Client: The target is the ATP-dependent DNA ligase from Nocardia. The site mixes aromatic and aliphatic side chains with polar loops and charged groups, so a binder has to cover greasy surface without stranding polar atoms away from water. I have a 68-residue minibinder to start from.

Target: MLAISGKPPDSADWAVEMKWDGARILAICRNGQCRLFSRNQRELTASFPDITQAVIDRAGGRELIVDGEVVSQTSTGAPQFGLLQRRLHVRRPSRELLRTVPAQLFAFDLLGQDGVSTMGEAYLTRRERLDALALAGPHLTVPPFWRDVPAEQLLTVAAEHHLEGIVSKRVNSSYRPGRSRSWVKTVLRQRLEAIVVAHLPSGSSATAGFGALVLAAHDPAGELVYLGTVGTGWSNAERRSLRAQFDRLAAAEPTIAGPVPHTVAAAARWIHPGLVATIEYREATIGGLRHPSWIGLRDDIDPDQVFLP

Starting binder: SIEEKEARLRELLANPTAETVEEIRRLAEELKEEYEEENEDDEDYPPVAILFFIASIILKLPPYLKKN

Consultant: Bear in mind that every structure and binding effect here is computed, not measured.

Client: What does the binder swap Lys60Met do?

Consultant: Predicted affinity falls sharply. The lysine lies against the target's Val157 and His161, and methionine keeps both neighbours while adding Glu160. Those contacts don't explain so large a drop. The starting design stays.

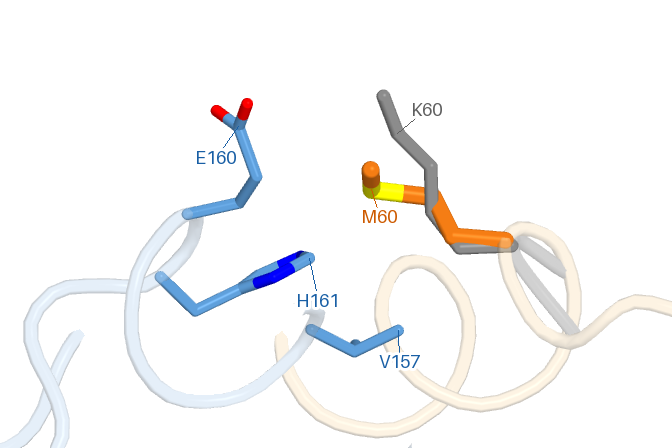
Lys60Met, with the old side chain in gray, the new one in orange, and target residues Val157, Glu160 and His161 in blue. These views use one predicted model apiece and draw its polar contacts as dashes; the text counts only contacts that most of the models share.

Client: And Phe53Met, in the same helix, the binder's third?

Consultant: It ranks far lower. Phenylalanine spreads across the target's Trp20, Gly77, Ala78, Pro79, His161 and Leu163, whereas methionine misses Ala78 and Leu163. Nearby binder isoleucines gain packing on the target's Pro144 and Trp146, but that apparently cannot replace a broad, rigid ring.

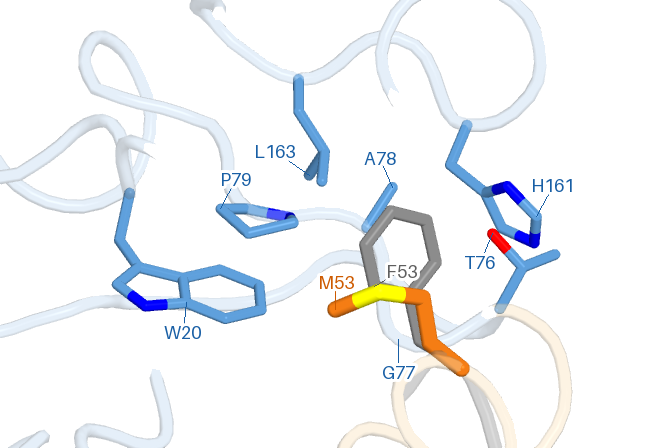
Phe53Met among target residues Trp20, Ala78, Pro79, His161 and Leu163.

Client: How about Pro47Leu?

Consultant: That comes out ahead in the prediction and becomes the best design so far. Proline makes a backbone hydrogen bond to the target's Gln73; leucine makes one to Gln104 and rests against His139. Binder Pro46 takes over the Gln73 bond, Ile54 reaches the target's Pro144, and Glu43 replaces Asp44 against the target's Arg99. The gain may reflect both the longer side chain and this resettling.

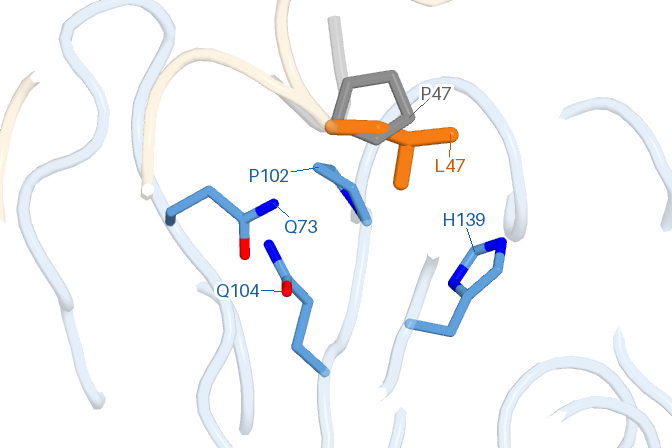
Pro47Leu with target residues Gln73, Pro102, Gln104 and His139.

Client: With Leu47 in place, what about Pro63Trp?

Consultant: It ranks lower. This loop proline touches the target's Val149, and tryptophan adds Trp146, but binder Leu61 loses the target's Val157. The bulky ring may disturb its neighbour's fit.

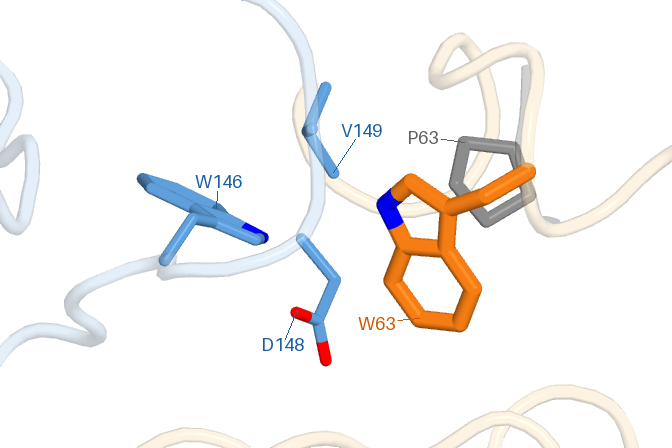
Pro63Trp beside target residues Trp146, Asp148 and Val149.

Client: What happens with Tyr45Ser?

Consultant: The design comes out far behind in the prediction, with no reliable placement on the target. In the best design so far, this third-helix tyrosine only grazes the target's Ser75, so direct contacts don't account for the loss.

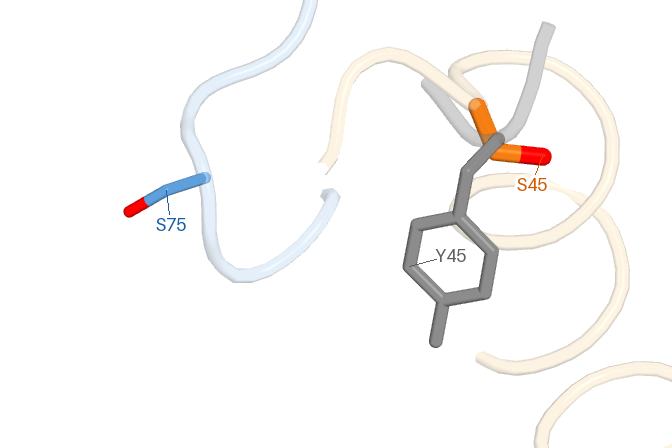
Tyr45Ser near the target's Ser75.

Client: How does Leu13Met + Ala49Tyr + Ile50Met fare?

Consultant: Predicted affinity falls. Binder positions 13 and 49 remain at the fringe, near the target's Pro144 and its Ser75 loop respectively. Met50 keeps isoleucine's packing on the target's Pro79, Gln104 and Phe106, and adds packing and a backbone hydrogen bond with Gln73. Elsewhere, binder Pro63 lets go of the target's Val149. This trial cannot single out a culprit.

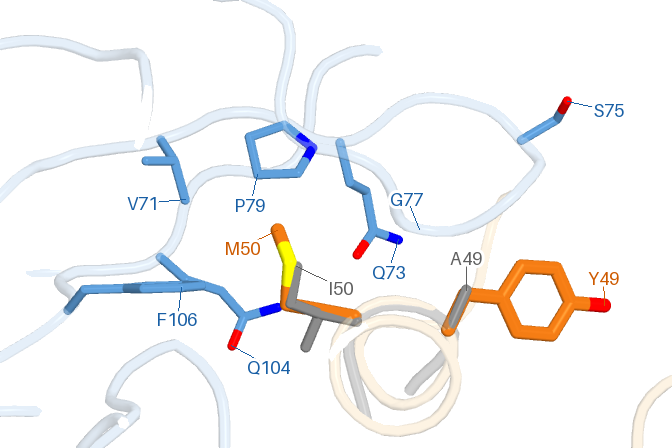
Ile50Met and Ala49Tyr with target residues Gln73, Ser75, Pro79, Gln104 and Phe106.

Client: And Ala14Leu + Ile58Trp + Leu61Tyr?

Consultant: It ranks far lower, and its bound arrangement is uncertain. Beforehand, Ala14 sits against the target's Val142, Ile58 skims Pro144 and Trp146, and Leu61 nestles among Trp146, Leu154 and Val157. Every swap adds bulk, so crowding is plausible, though I can't say where.

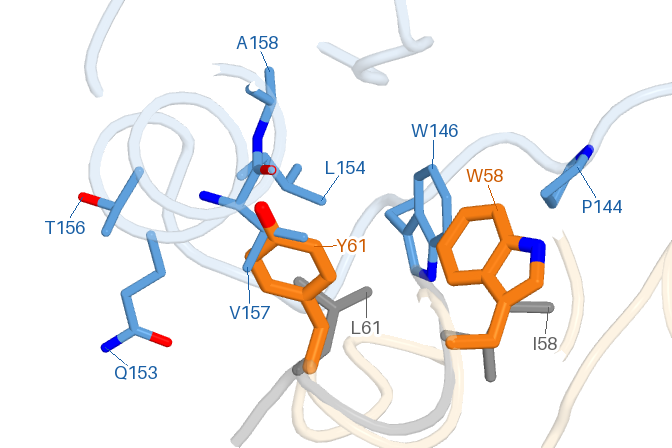
Leu61Tyr and Ile58Trp overlaid on the earlier design's pose, with target residues Pro144, Trp146, Leu154 and Val157.

Client: What about Leu13Asn + Ala14Leu + Glu43Ala?

Consultant: Predicted affinity falls steeply, leaving no trustworthy complex to inspect. Alanine cannot keep Glu43's salt bridge to the target's Arg99, and leucine may crowd the target's Val142. Leu13 hardly meets the target but could support the binder's own fold. Ala14Leu appears in both this trial and the previous one, which makes it a suspect without isolating it.

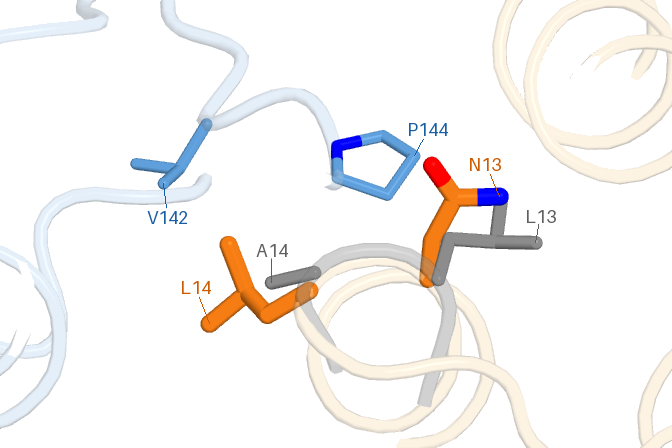
Ala14Leu and Leu13Asn overlaid on the earlier design's pose, beside target residues Val142 and Pro144.

Client: Where does Leu47Phe + Ile50Val + Ile54Thr land?

Consultant: Behind in the prediction. Phe47 keeps the target's His139 and adds Pro102, but lacks the backbone bond to Gln104. Val50 trades the target's Pro79 and Phe106 for Gln73 and Gly77. Thr54 finds no lasting partner, where isoleucine covers the target's Phe106 and Pro144. Uncovering Phe106 may contribute, but the effects are entangled.

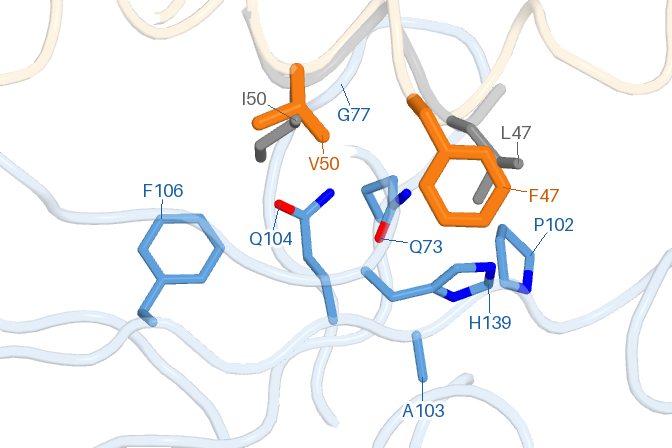
Ile50Val and Leu47Phe with target residues Gln73, Pro102, Gln104, Phe106 and His139.

Client: What does Leu61Arg do alone?

Consultant: It ranks far lower, with no convincing binding mode. Leucine occupies the greasy patch formed by the target's Trp146, Leu154 and Val157. Putting arginine there probably means stripping water from a charge with little in return.

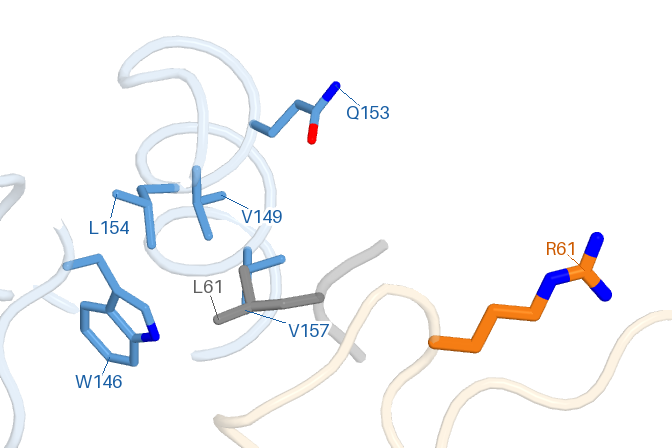
Leu61Arg overlaid on the earlier design's pose, among target residues Trp146, Val149, Leu154 and Val157.

Client: And Leu13Lys + Ala49Leu + Tyr64Arg?

Consultant: This trial comes out far behind in the prediction, and the new contacts can't be read with confidence. The original residues only brush the target: Leu13 at Pro144, Ala49 along Ser75 to Gly77, and Tyr64 at Trp146. Such light contacts leave the result unexplained.

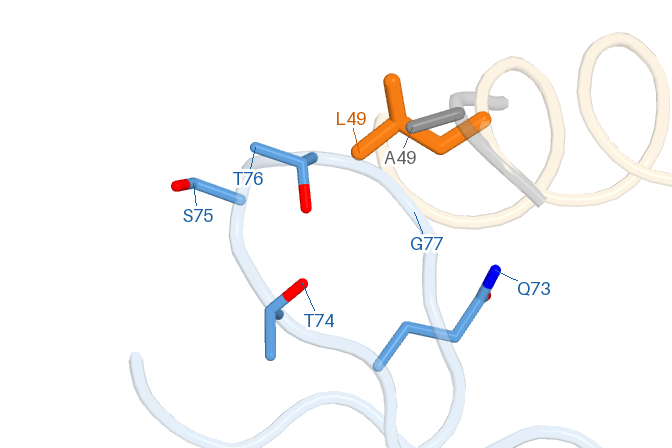
Ala49Leu beside the target loop from Gln73 to Gly77.

Client: How about Ile57Thr?

Consultant: Predicted affinity falls a long way, and no dependable docking emerges. From the third helix, isoleucine presses on the target's Trp20, Val157 and His161. Threonine is also branched, but it is shorter and polar, so it likely underfills a largely hydrophobic spot.

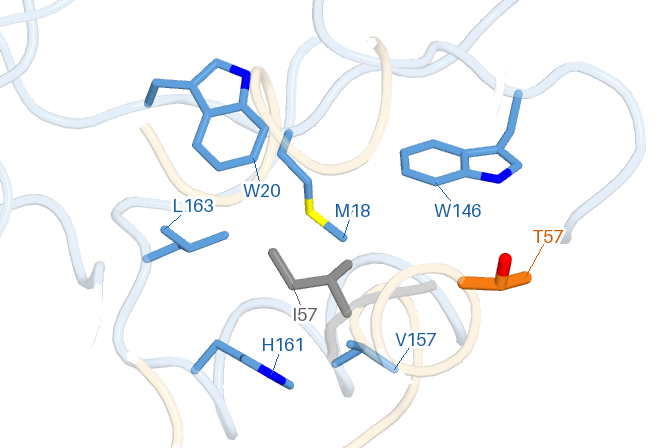
Ile57Thr overlaid on the earlier design's pose, with target residues Trp20, Val157 and His161.

Client: What about reversing a charge with Arg10Glu?

Consultant: That ranks lower. Both residues lie against the target's Ala136 and Gly137 from the first helix, but only arginine hydrogen bonds to the Gly137 backbone. Glutamate's charged side chain cannot donate such a bond, which may explain the cost.

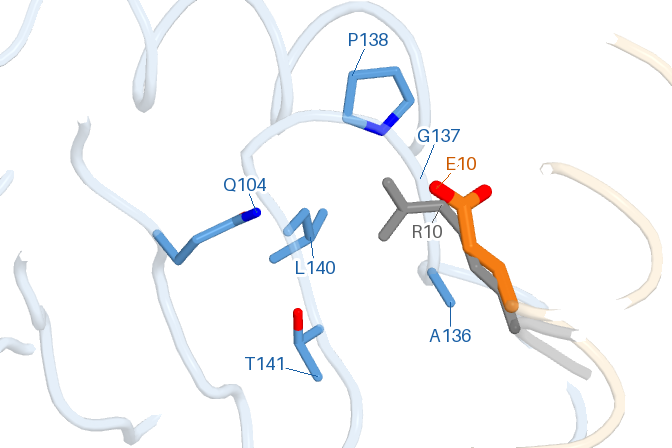
Arg10Glu near target residues Ala136, Gly137 and Pro138.

Client: And Ile50Thr?

Consultant: Predicted affinity rises, and Thr50 joins Leu47 in the best design so far. Threonine gives up the target's Pro79 but still packs against Gln104 and Phe106, while hydrogen bonding to Gln104 and the Gly77 backbone. It seems to suit a boundary between polar and greasy surface. Binder Leu47 and Ala49 also gain packing, although the backbone bonds from Pro46 and Leu47 disappear and Phe53 loses the target's Trp20.

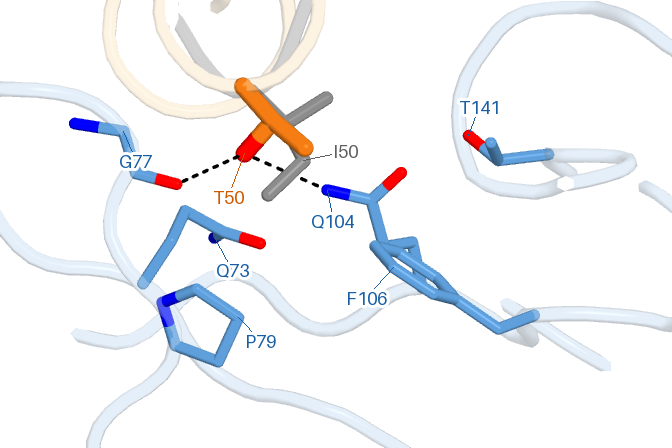
Ile50Thr with target residues Gly77, Pro79, Gln104 and Phe106.

Client: From there, what does Ala49Lys + Ser56Asp + Pro63Lys do?

Consultant: It ranks higher, so all three swaps carry forward. Lys49 exchanges alanine's packing on the target's Thr76 for a hydrogen bond to the Ser75 backbone. Asp56 preserves serine's hydrogen bond to the target's His161. Pro63 has no stable contact by this stage, whereas Lys63 lies against the target's Asp148 and Val149 and forms a salt bridge with Asp148. The new polar links plausibly outweigh some packing lost at the target's Pro102 and Val157, but no swap earns the credit alone.

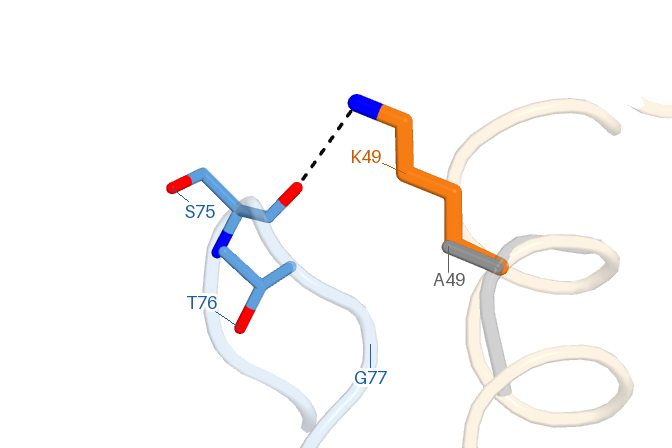
Ala49Lys beside target residues Ser75, Thr76 and Gly77.

Client: What happens with Lys60Glu?

Consultant: Predicted affinity is essentially unchanged, and the swap is not kept. Lysine now only skirts the target's Val157, Glu160 and His161. Glutamate packs against His161 and hydrogen bonds to it, but sits near the like charge of Glu160, and binder Asp56 loses its own His161 bond. These effects may cancel.

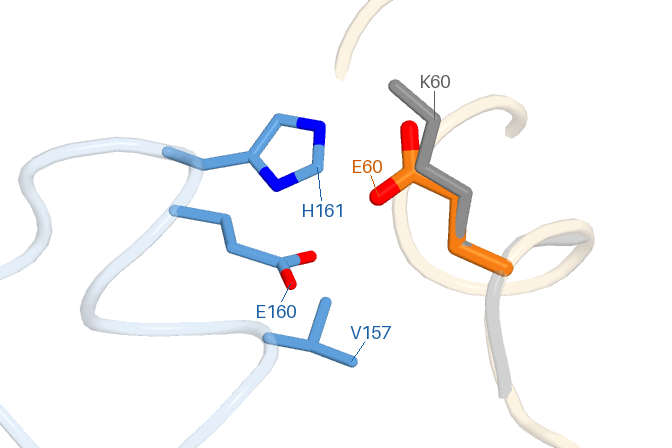
Lys60Glu with target residues Val157, Glu160 and His161.

Client: Which design is best overall?

Consultant: The one carrying Pro47Leu + Ala49Lys + Ile50Thr + Ser56Asp + Pro63Lys. It ranks far higher than the start, and its interface is predicted with confidence.

Final binder: SIEEKEARLRELLANPTAETVEEIRRLAEELKEEYEEENEDDEDYPLVKTLFFIADIILKLPKYLKKN

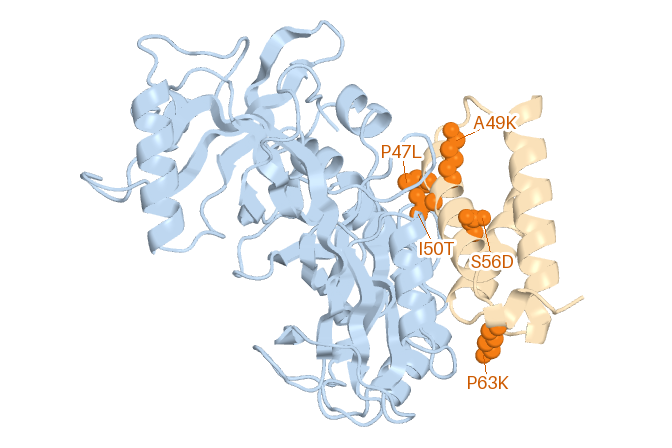
The whole final complex, with the target pale blue, the binder pale orange, and side chains that differ from the start as orange spheres.

Client: So what does this target want from a binder?

Consultant: The predictions favor a hydrophobic core: an aromatic ring at binder position 53 against the target's Pro79, His161 and Leu163, isoleucine at 57 against Trp20 and Val157, and leucine at 61 against Trp146 and Leu154. Binder Leu47 extends the packing to the target's His139. Ile54 covers the target's Phe106 and Pro144, and small Ala14 meets its Val142, though neither is tested alone.

Around that core, they favor polar groups with specific target partners: Thr50 with Gly77 and Gln104, Arg10 with Gly137, and, as a set, Lys49, Asp56 and Lys63 with Ser75, His161 and Asp148 respectively.

They argue against removing the ring at 53, putting threonine at 57 or arginine at 61, reversing the charge at 10, and placing tryptophan at 63. They also disfavor Tyr45Ser and Lys60Met, for reasons the contacts don't reveal.